The starting design was a 116-residue nanobody (VHH) modelled against a LytTR family DNA-binding domain-containing protein from Lacihabitans. All structures and binding outcomes described here were computed, and none was measured.

Target sequence: MKQPKILLETQPEMIRHLRADSNYTILFLTDGKRLISGYSLNVFQKLFDDQEFLRINRSNIVHKTFIAEIKLSKSVDSIRLLNNTEIQIPRRRRVEVLEAFSNY

Starting design: EVQLVESGGGLVQAGGSLRLSCAASGSTVSDRAAGWYRQAPGKQRVVVASITSSGVADYSNSVKGRFTISRDNAKNTVYLQMNSLKPEDTAVYYCWLKDKNGKKYWGQGTQVTVSS

Co-folded model of the target and the binder:
Amino acid sequence: MKQPKILLETQPEMIRHLRADSNYTILFLTDGKRLISGYSLNVFQKLFDDQEFLRINRSNIVHKTFIAEIKLSKSVDSIRLLNNTEIQIPRRRRVEVLEAFSNY
Amino acid sequence: EVQLVESGGGLVQAGGSLRLSCAASGSTVSDRAAGWYRQAPGKQRVVVASITSSGVADYSNSVKGRFTISRDNAKNTVYLQMNSLKPEDTAVYYCWLKDKNGKKYWGQGTQVTVSS
Repeated sequence: MKQPKILLETQPEMIRHLRADSNYTILFLTDGKRLISGYSLNVFQKLFDDQEFLRINRSNIVHKTFIAEIKLSKSVDSIRLLNNTEIQIPRRRRVEVLEAFSNY
Repeated sequence: EVQLVESGGGLVQAGGSLRLSCAASGSTVSDRAAGWYRQAPGKQRVVVASITSSGVADYSNSVKGRFTISRDNAKNTVYLQMNSLKPEDTAVYYCWLKDKNGKKYWGQGTQVTVSS
């Protein structure tokens, strides 16, 4: 499998969050930059260390170190990143996401 | 076993500064993810600053530009420099550290109180 060119020039730890957008992936960096890759989110998921990155839903991967809190309610569960980005957690993924974050 | 001891909290006037320290034993800090979270009375814990294993730092918007996370490998200590403190920064501050297996540890916390 070819590695995305973007990872030759960008350390994964600079990536706060990745979002699938149509046929490409947007990488949101900690310095505020956005980078765009033609590779799917699944490609990045296979390349990334799952101790450092977590797939939240079909469209989002986050760097676990940059999660600020997990919000749980009767109707909607979400994570909030340090930059206030909120990402919904599908109900079926609730336990897995909590376990990946809540060993604190 | 990994143990973390926070210190450096206290009472400070708004606009003042404090430096929190988190001394680690049983693990190095040099190649481990670490961070600081805080908990105000009646509120959930929230992470305010994190640093990755390679040294990349990130901050909540409420503290960015005012707080700085760092580590001193020689002293095996993680720091949180807090400048321009505001009453809403009042909370118990805890450091956390991941060990080599990804398990998180935290200390007993240190109280920070910012008076107006």

Residues are numbered sequentially along each chain, not by an antibody scheme. CDR2 supplied most of the starting interface. Binder S50 hydrogen-bonded to the backbone of target T65, binder T52, S53, S54 and V56 gathered around target E13, and binder D58 formed a salt bridge with target R16. In the framework, binder V47 made a backbone hydrogen bond with target strand residue A68. Binder K104 and W106 lay against the target's C-terminal tyrosine, and binder K98 sat near the like charge of target K64.

Each step made substitutions in the binder's parent sequence, the best design up to that point, and was compared with it.

## Step 1: T52I and Y59R

Binder T52 packed against target E13, T65 and F66, while binder Y59 only grazed target L82. With T52I and Y59R, the binder was predicted to grip the target far worse. No reliable pose emerged. Isoleucine may have been too bulky and nonpolar beside the glutamate, although Y59R could also have been responsible.

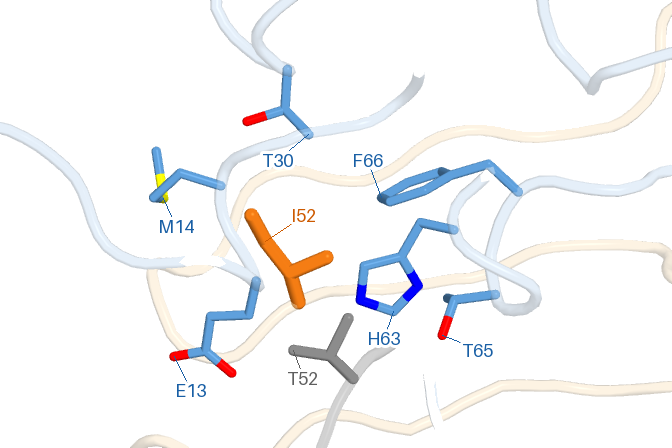
T52I near target E13, T65 and F66, with the old side chain gray, the new one orange and target residues blue. The close-ups each come from a single predicted structure, whose polar contacts are dashed; only those that persist from model to model count as bonds in the text.

## Step 2: T52N and V56I

Binder T52 lay against target E13, T65 and F66, and binder V56 against target E13 and M14. The T52N/V56I variant was a stronger predicted binder and became the parent sequence. N52 hydrogen-bonded to target H63 and the backbone of target E13, while packing on target H63, T65 and F66. The longer I56 also reached target T30. Either change, or both, could have improved the fit.

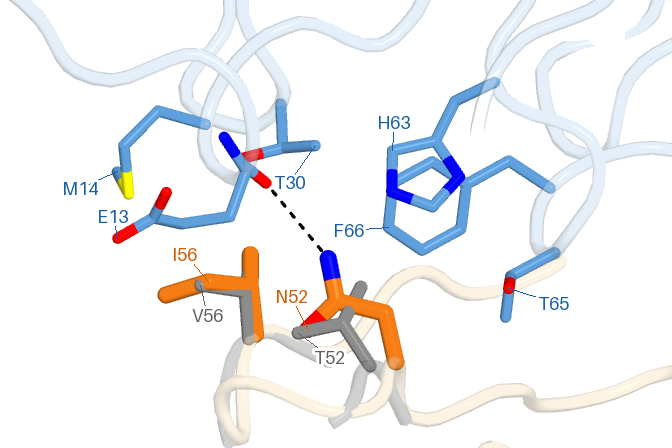
T52N and V56I among target E13, M14, T30, H63, T65 and F66.

## Step 3: K98R

Binder K98, in CDR3, had no consistent target contact in this parent. K98R produced much weaker predicted binding. The variant could not be placed with confidence, and the parent's contacts did not explain why so conservative a substitution cost so much.

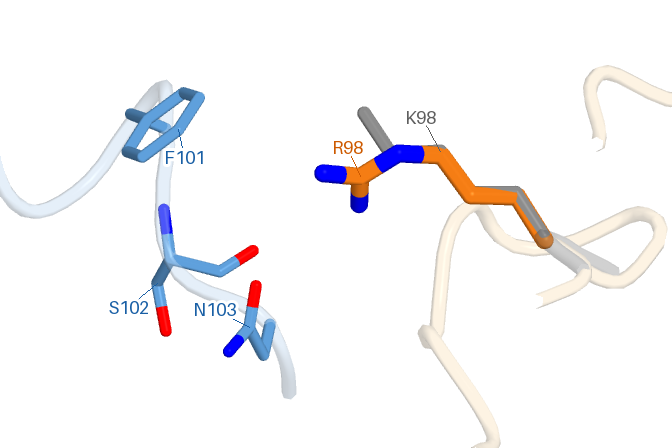
K98R laid onto the parent's pose, with target F101, S102 and N103.

## Step 4: S53R

In this parent, binder S53 hydrogen-bonded to target E52. When S53R was made, the binder was predicted to bind better, and the substitution was carried forward. R53 packed against target E52 and formed a salt bridge with it. A long, positively charged side chain probably suited this acidic loop better than a short hydroxyl did.

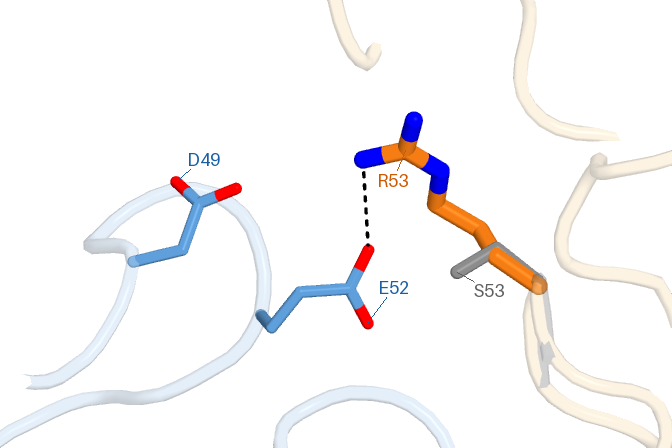
S53R beside target D49 and E52.

## Step 5: N52D and K104R

Binder N52 hydrogen-bonded to target H63 and the E13 backbone, whereas CDR3 residue K104 only brushed target F101 and N103. Introducing N52D and K104R sharply decreased predicted affinity and left no dependable pose. Aspartate lacks asparagine's hydrogen-bond donor and would bring negative charge near target E13. That was a plausible cause, though K104R was not tested separately.

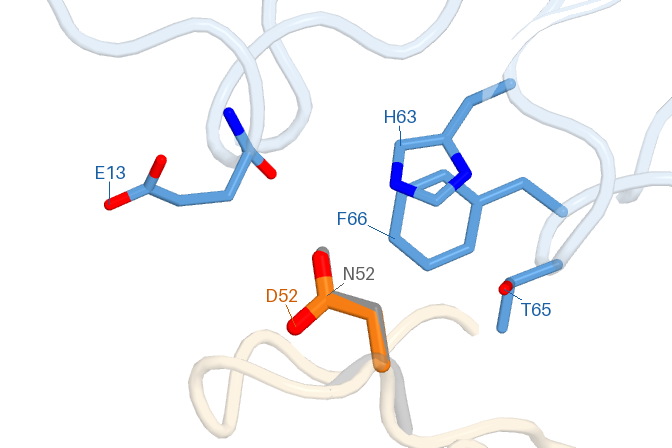
N52D laid onto the parent's pose, with target E13, H63, T65 and F66.

## Step 6: I56R and W96S

Binder I56 packed on target E13, M14 and T30, and CDR3 residue W96 made marginal contact with target T65. With I56R and W96S, the modelled grip was far worse, and the binder's position became uncertain. Arginine may have fitted poorly where a compact hydrocarbon had sat, and removing the tryptophan may have disturbed the binder's own packing.

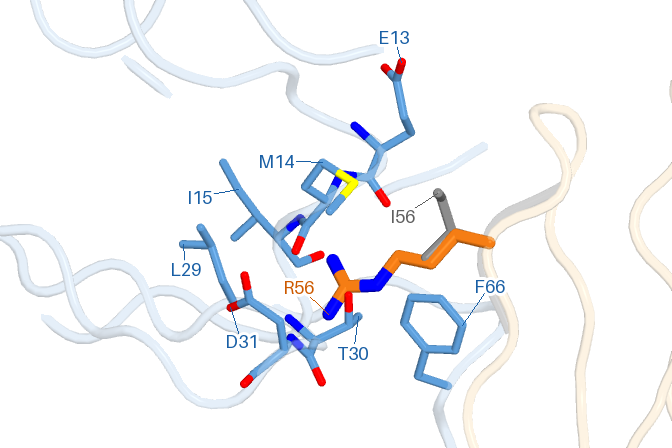
I56R laid onto the parent's pose, with target E13, M14, T30 and F66.

## Step 7: N52I and S54I

Binder N52 formed hydrogen bonds to target H63 and the E13 backbone, and binder S54 rested against target E13. The N52I/S54I variant was a much weaker predicted binder than the parent sequence. It had no reliable pose. Isoleucine side chains cannot hydrogen-bond, so the pair probably suited this polar patch poorly, though their separate effects were unknown.

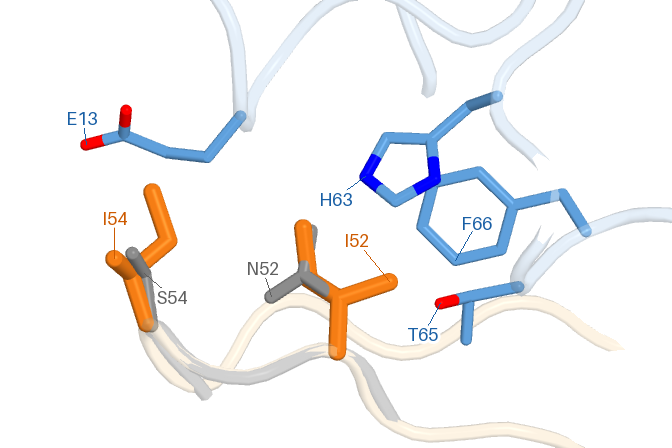
N52I and S54I laid onto the parent's pose, with target E13, H63, T65 and F66.

## Step 8: S50Q and K100L

Binder S50 packed on target T65 and hydrogen-bonded to its backbone, while CDR3 residue K100 grazed target Q51. Together, S50Q and K100L produced far weaker predicted binding, without a well-defined complex. Glutamine may have been too long for a site so near the target backbone, but K100L could not be ruled out.

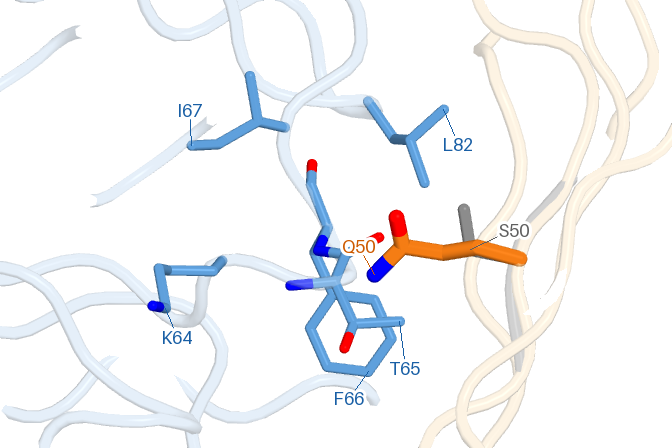
S50Q laid onto the parent's pose, with target K64, T65, F66, I67 and L82.

## Step 9: D58N and G102K

Binder D58 formed a salt bridge with target R16 and packed on target F66 and L82. CDR3 residue G102 lightly touched target Q51 and N103. When D58N and G102K were made, the binder was predicted to bind much worse and could not be reliably positioned. Neutral asparagine would forfeit the salt bridge, and replacing glycine may also have strained CDR3.

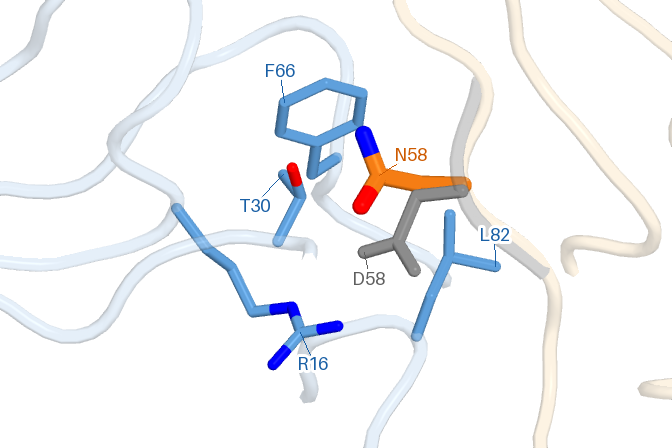
D58N laid onto the parent's pose, with target R16, T30, F66 and L82.

## Step 10: R53Y and N101F

Binder R53 formed a salt bridge with target E52, and CDR3 residue N101 skimmed target Q51. Introducing R53Y and N101F decreased predicted affinity. Y53 packed on target E13 and E52 and hydrogen-bonded to the former, while binder F101 still only skimmed target Q51. Binder S50 gained contact with target F66, but binder N52 lost its packing on target H63. The missing salt bridge was the likeliest cause, although it was not isolated.

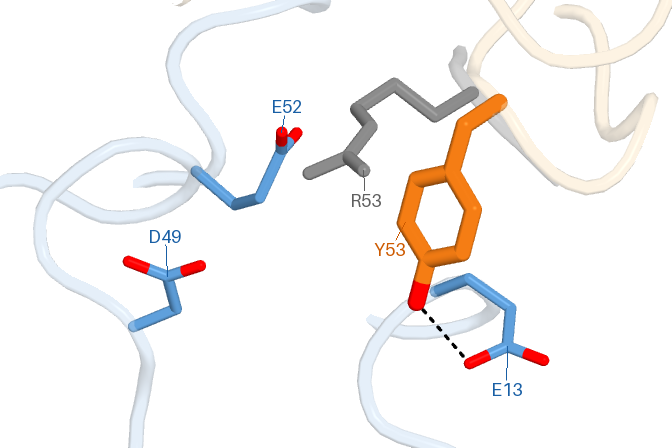
R53Y with target E13, D49 and E52.

## Step 11: I56S

Binder I56 sat against target E13, M14 and T30. With I56S, the binder was predicted to grip the target far worse, and no credible pose was found. This single substitution suggested that the site needed nonpolar bulk, which a small, polar serine could not supply.

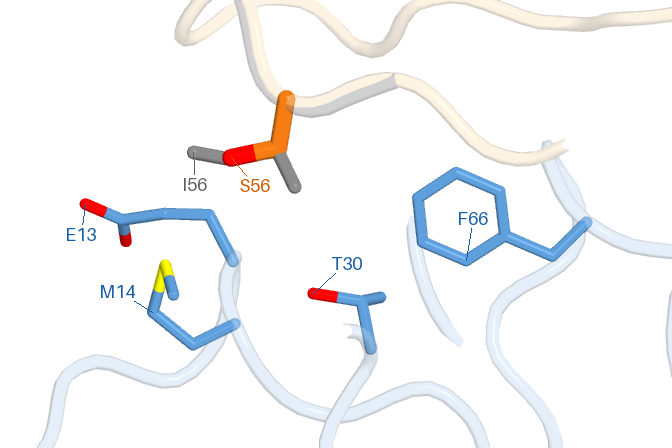
I56S laid onto the parent's pose, with target E13, M14, T30 and F66.

## Step 12: K98R and K104Y

Binder K98 now lay near the like charge of target K64, and binder K104 made only slight contact with target F101 and N103. The K98R/K104Y variant was a stronger predicted binder and replaced the parent sequence.

R98 remained near target K64 but formed a salt bridge with target E52 and a hydrogen bond to target T65. Binder Y104 packed on target F101, a natural partner for an aromatic ring. Elsewhere, binder V46 met target A68, and the backbone of binder G102 hydrogen-bonded to target Q51. Since K98R alone had been costly in step 3, its effect probably depended on the tyrosine, on the R53 acquired in between, or on both.

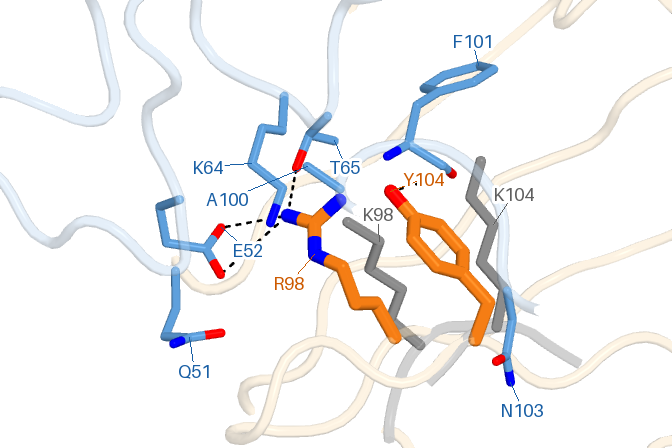
K98R and K104Y with target Q51, E52, K64, T65 and F101.

## Step 13: I56V

Binder I56 packed on target E13, M14 and T30. Restoring the starting residue with I56V produced much weaker predicted binding. Of those partners, V56 kept only target M14, and binder V46 lost contact with target A68. Valine is one carbon shorter, so reach appeared to matter here as well as nonpolar character.

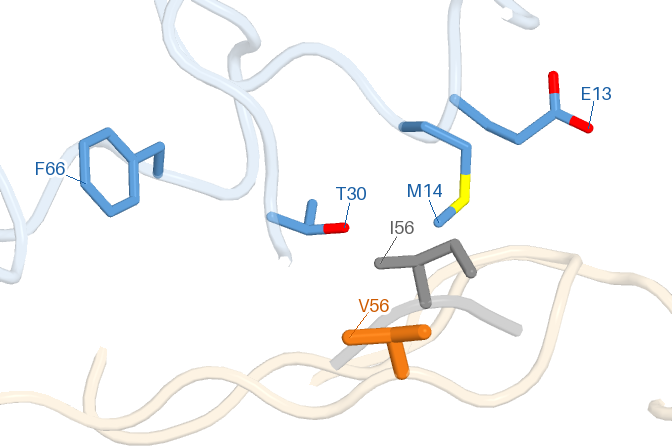
I56V with target E13, M14, T30 and F66.

## Step 14: N101T

Binder N101 made glancing contact with target Q51. When N101T was made, the binder was predicted to bind about equally well, and the parent sequence was retained. T101 touched target Q51 just as lightly, consistent with a peripheral position where one small polar residue could replace another.

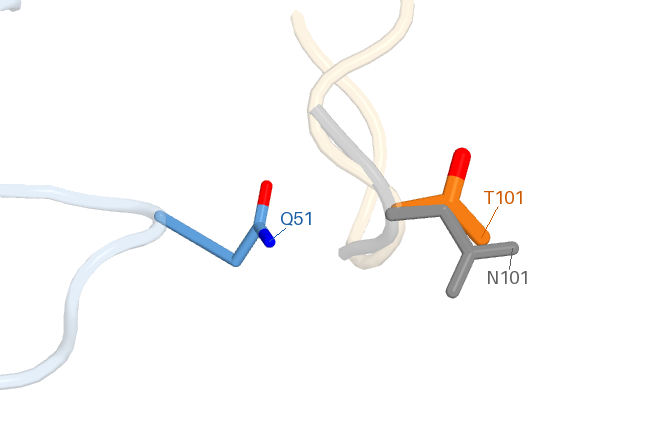
N101T beside target Q51.

## Step 15: S54D and I56S

Binder S54 rested on target E13, and binder I56 on target E13, M14 and T30. Introducing S54D and I56S greatly decreased predicted affinity and left the pose unresolved. I56S alone had done likewise in step 11 and may have sufficed here. Repulsion between the new aspartate and target E13 could have added to the loss.

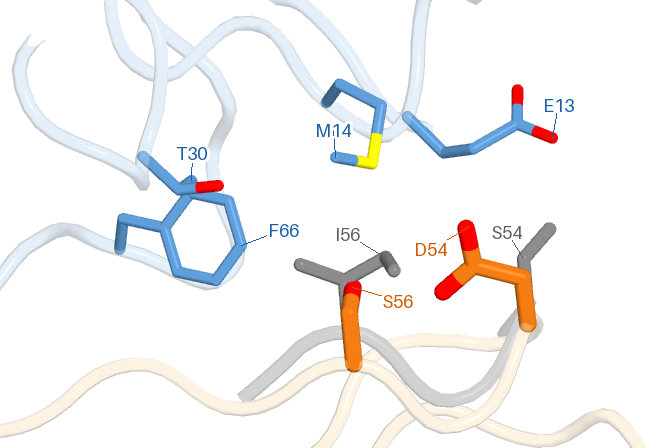
S54D and I56S laid onto the parent's pose, with target E13, M14, T30 and F66.

## Step 16: S54N and Y104L

Binder S54 contacted target E13, and binder Y104 packed on target F101. With S54N and Y104L, the predicted grip was far worse, and no trustworthy pose emerged. Leucine may have been a poor replacement for the flat ring, or asparagine may have crowded target E13.

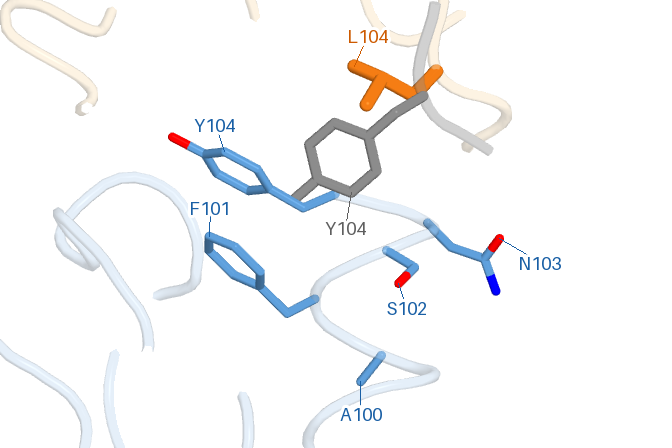
Y104L with target A100, F101, S102, N103 and Y104.

## Step 17: Y59K and G102Y

Binder Y59 grazed target L82, while the backbone of binder G102 hydrogen-bonded to target Q51. The Y59K/G102Y variant was a far weaker predicted binder, with no settled placement. Tyrosine may have crowded the target loop or prevented a backbone shape available to glycine. However, step 1 had also put a positive charge at binder position 59, so Y59K remained suspect.

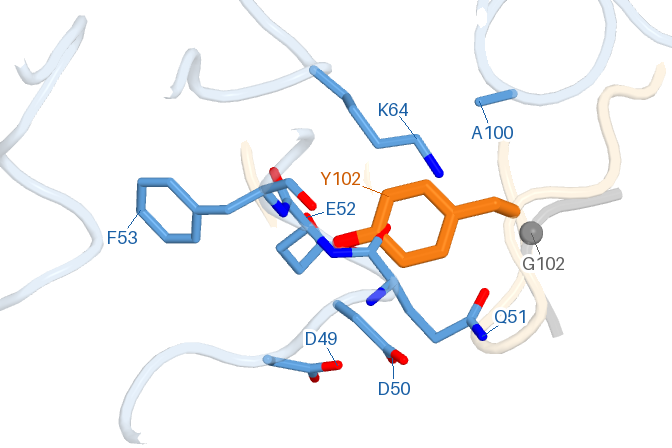
G102Y laid onto the parent's pose, with target D49, D50, Q51, E52 and K64.

## Step 18: N52T and Y104K

Binder N52 hydrogen-bonded to target H63 and the E13 backbone, and binder Y104 lay against target F101. N52T and Y104K, both returns to starting residues, produced weaker predicted binding.

T52 hydrogen-bonded to target E13 but no longer contacted target H63, and binder K104 bonded to the backbone of target F101 instead of packing on it. Binder Q44 gained a hydrogen bond to the backbone of target I70, and binder S54 traded packing on target E13 for a bond from its own backbone. Binder R98 lost its links to target E52 and T65, suggesting that they depended on one or both replaced residues.

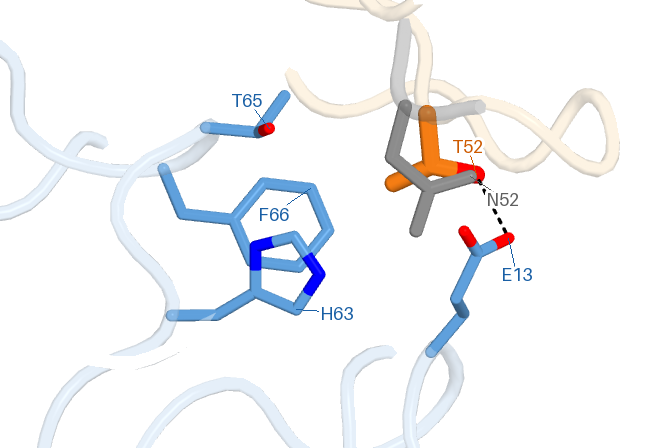
N52T with target E13, H63, T65 and F66.

## Step 19: I56N

Binder I56 packed against target E13, M14 and T30. When I56N was made, the binder was predicted to bind far worse, and its pose was uncertain. Asparagine is close to isoleucine in size but polar, which again pointed to a need for nonpolar packing.

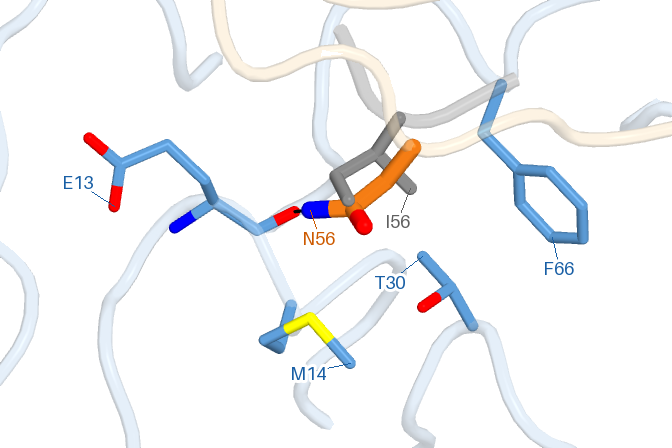
I56N with target E13, M14, T30 and F66.

## The final design and the target's preferences

The best design was the sequence from step 12, carrying T52N, S53R, V56I, K98R and K104Y. It was predicted to bind far better than the starting design, and its interface was modelled with moderate confidence.

Final design: EVQLVESGGGLVQAGGSLRLSCAASGSTVSDRAAGWYRQAPGKQRVVVASINRSGIADYSNSVKGRFTISRDNAKNTVYLQMNSLKPEDTAVYYCWLRDKNGKYYWGQGTQVTVSS

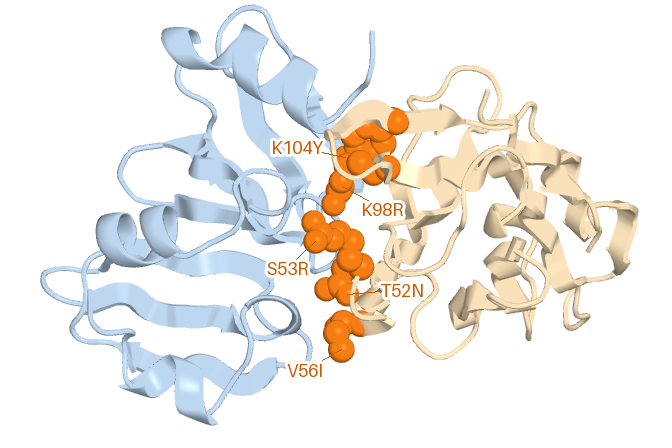
The final complex, with the target pale blue, the binder pale orange and side chains that differ from the start as orange spheres.

The clearest predicted preferences lay in CDR2, where single substitutions supported two of them. Binder position 56 favored isoleucine, nonpolar and long enough to span target E13, M14 and T30. Position 53 favored arginine, which in the final model formed salt bridges with target D49 and E52.

On less direct evidence, the predictions favored a neutral amide at binder position 52, bonding to target H63 and the E13 backbone. They also favored R98 together with Y104 in the binder, engaging target E52, T65 and F101. Retained binder contacts included small serines at 50 and 54, D58 against target R16, G102 beside target Q51, and the untested framework contact between V47 and target A68.

The predictions argued most firmly against shorter or polar residues at binder position 56. They also disfavored variants that placed acidic or bulky nonpolar residues at 52 or 54, enlarged S50 or G102, neutralized D58 or made position 59 basic, though each of those changes came with a second substitution.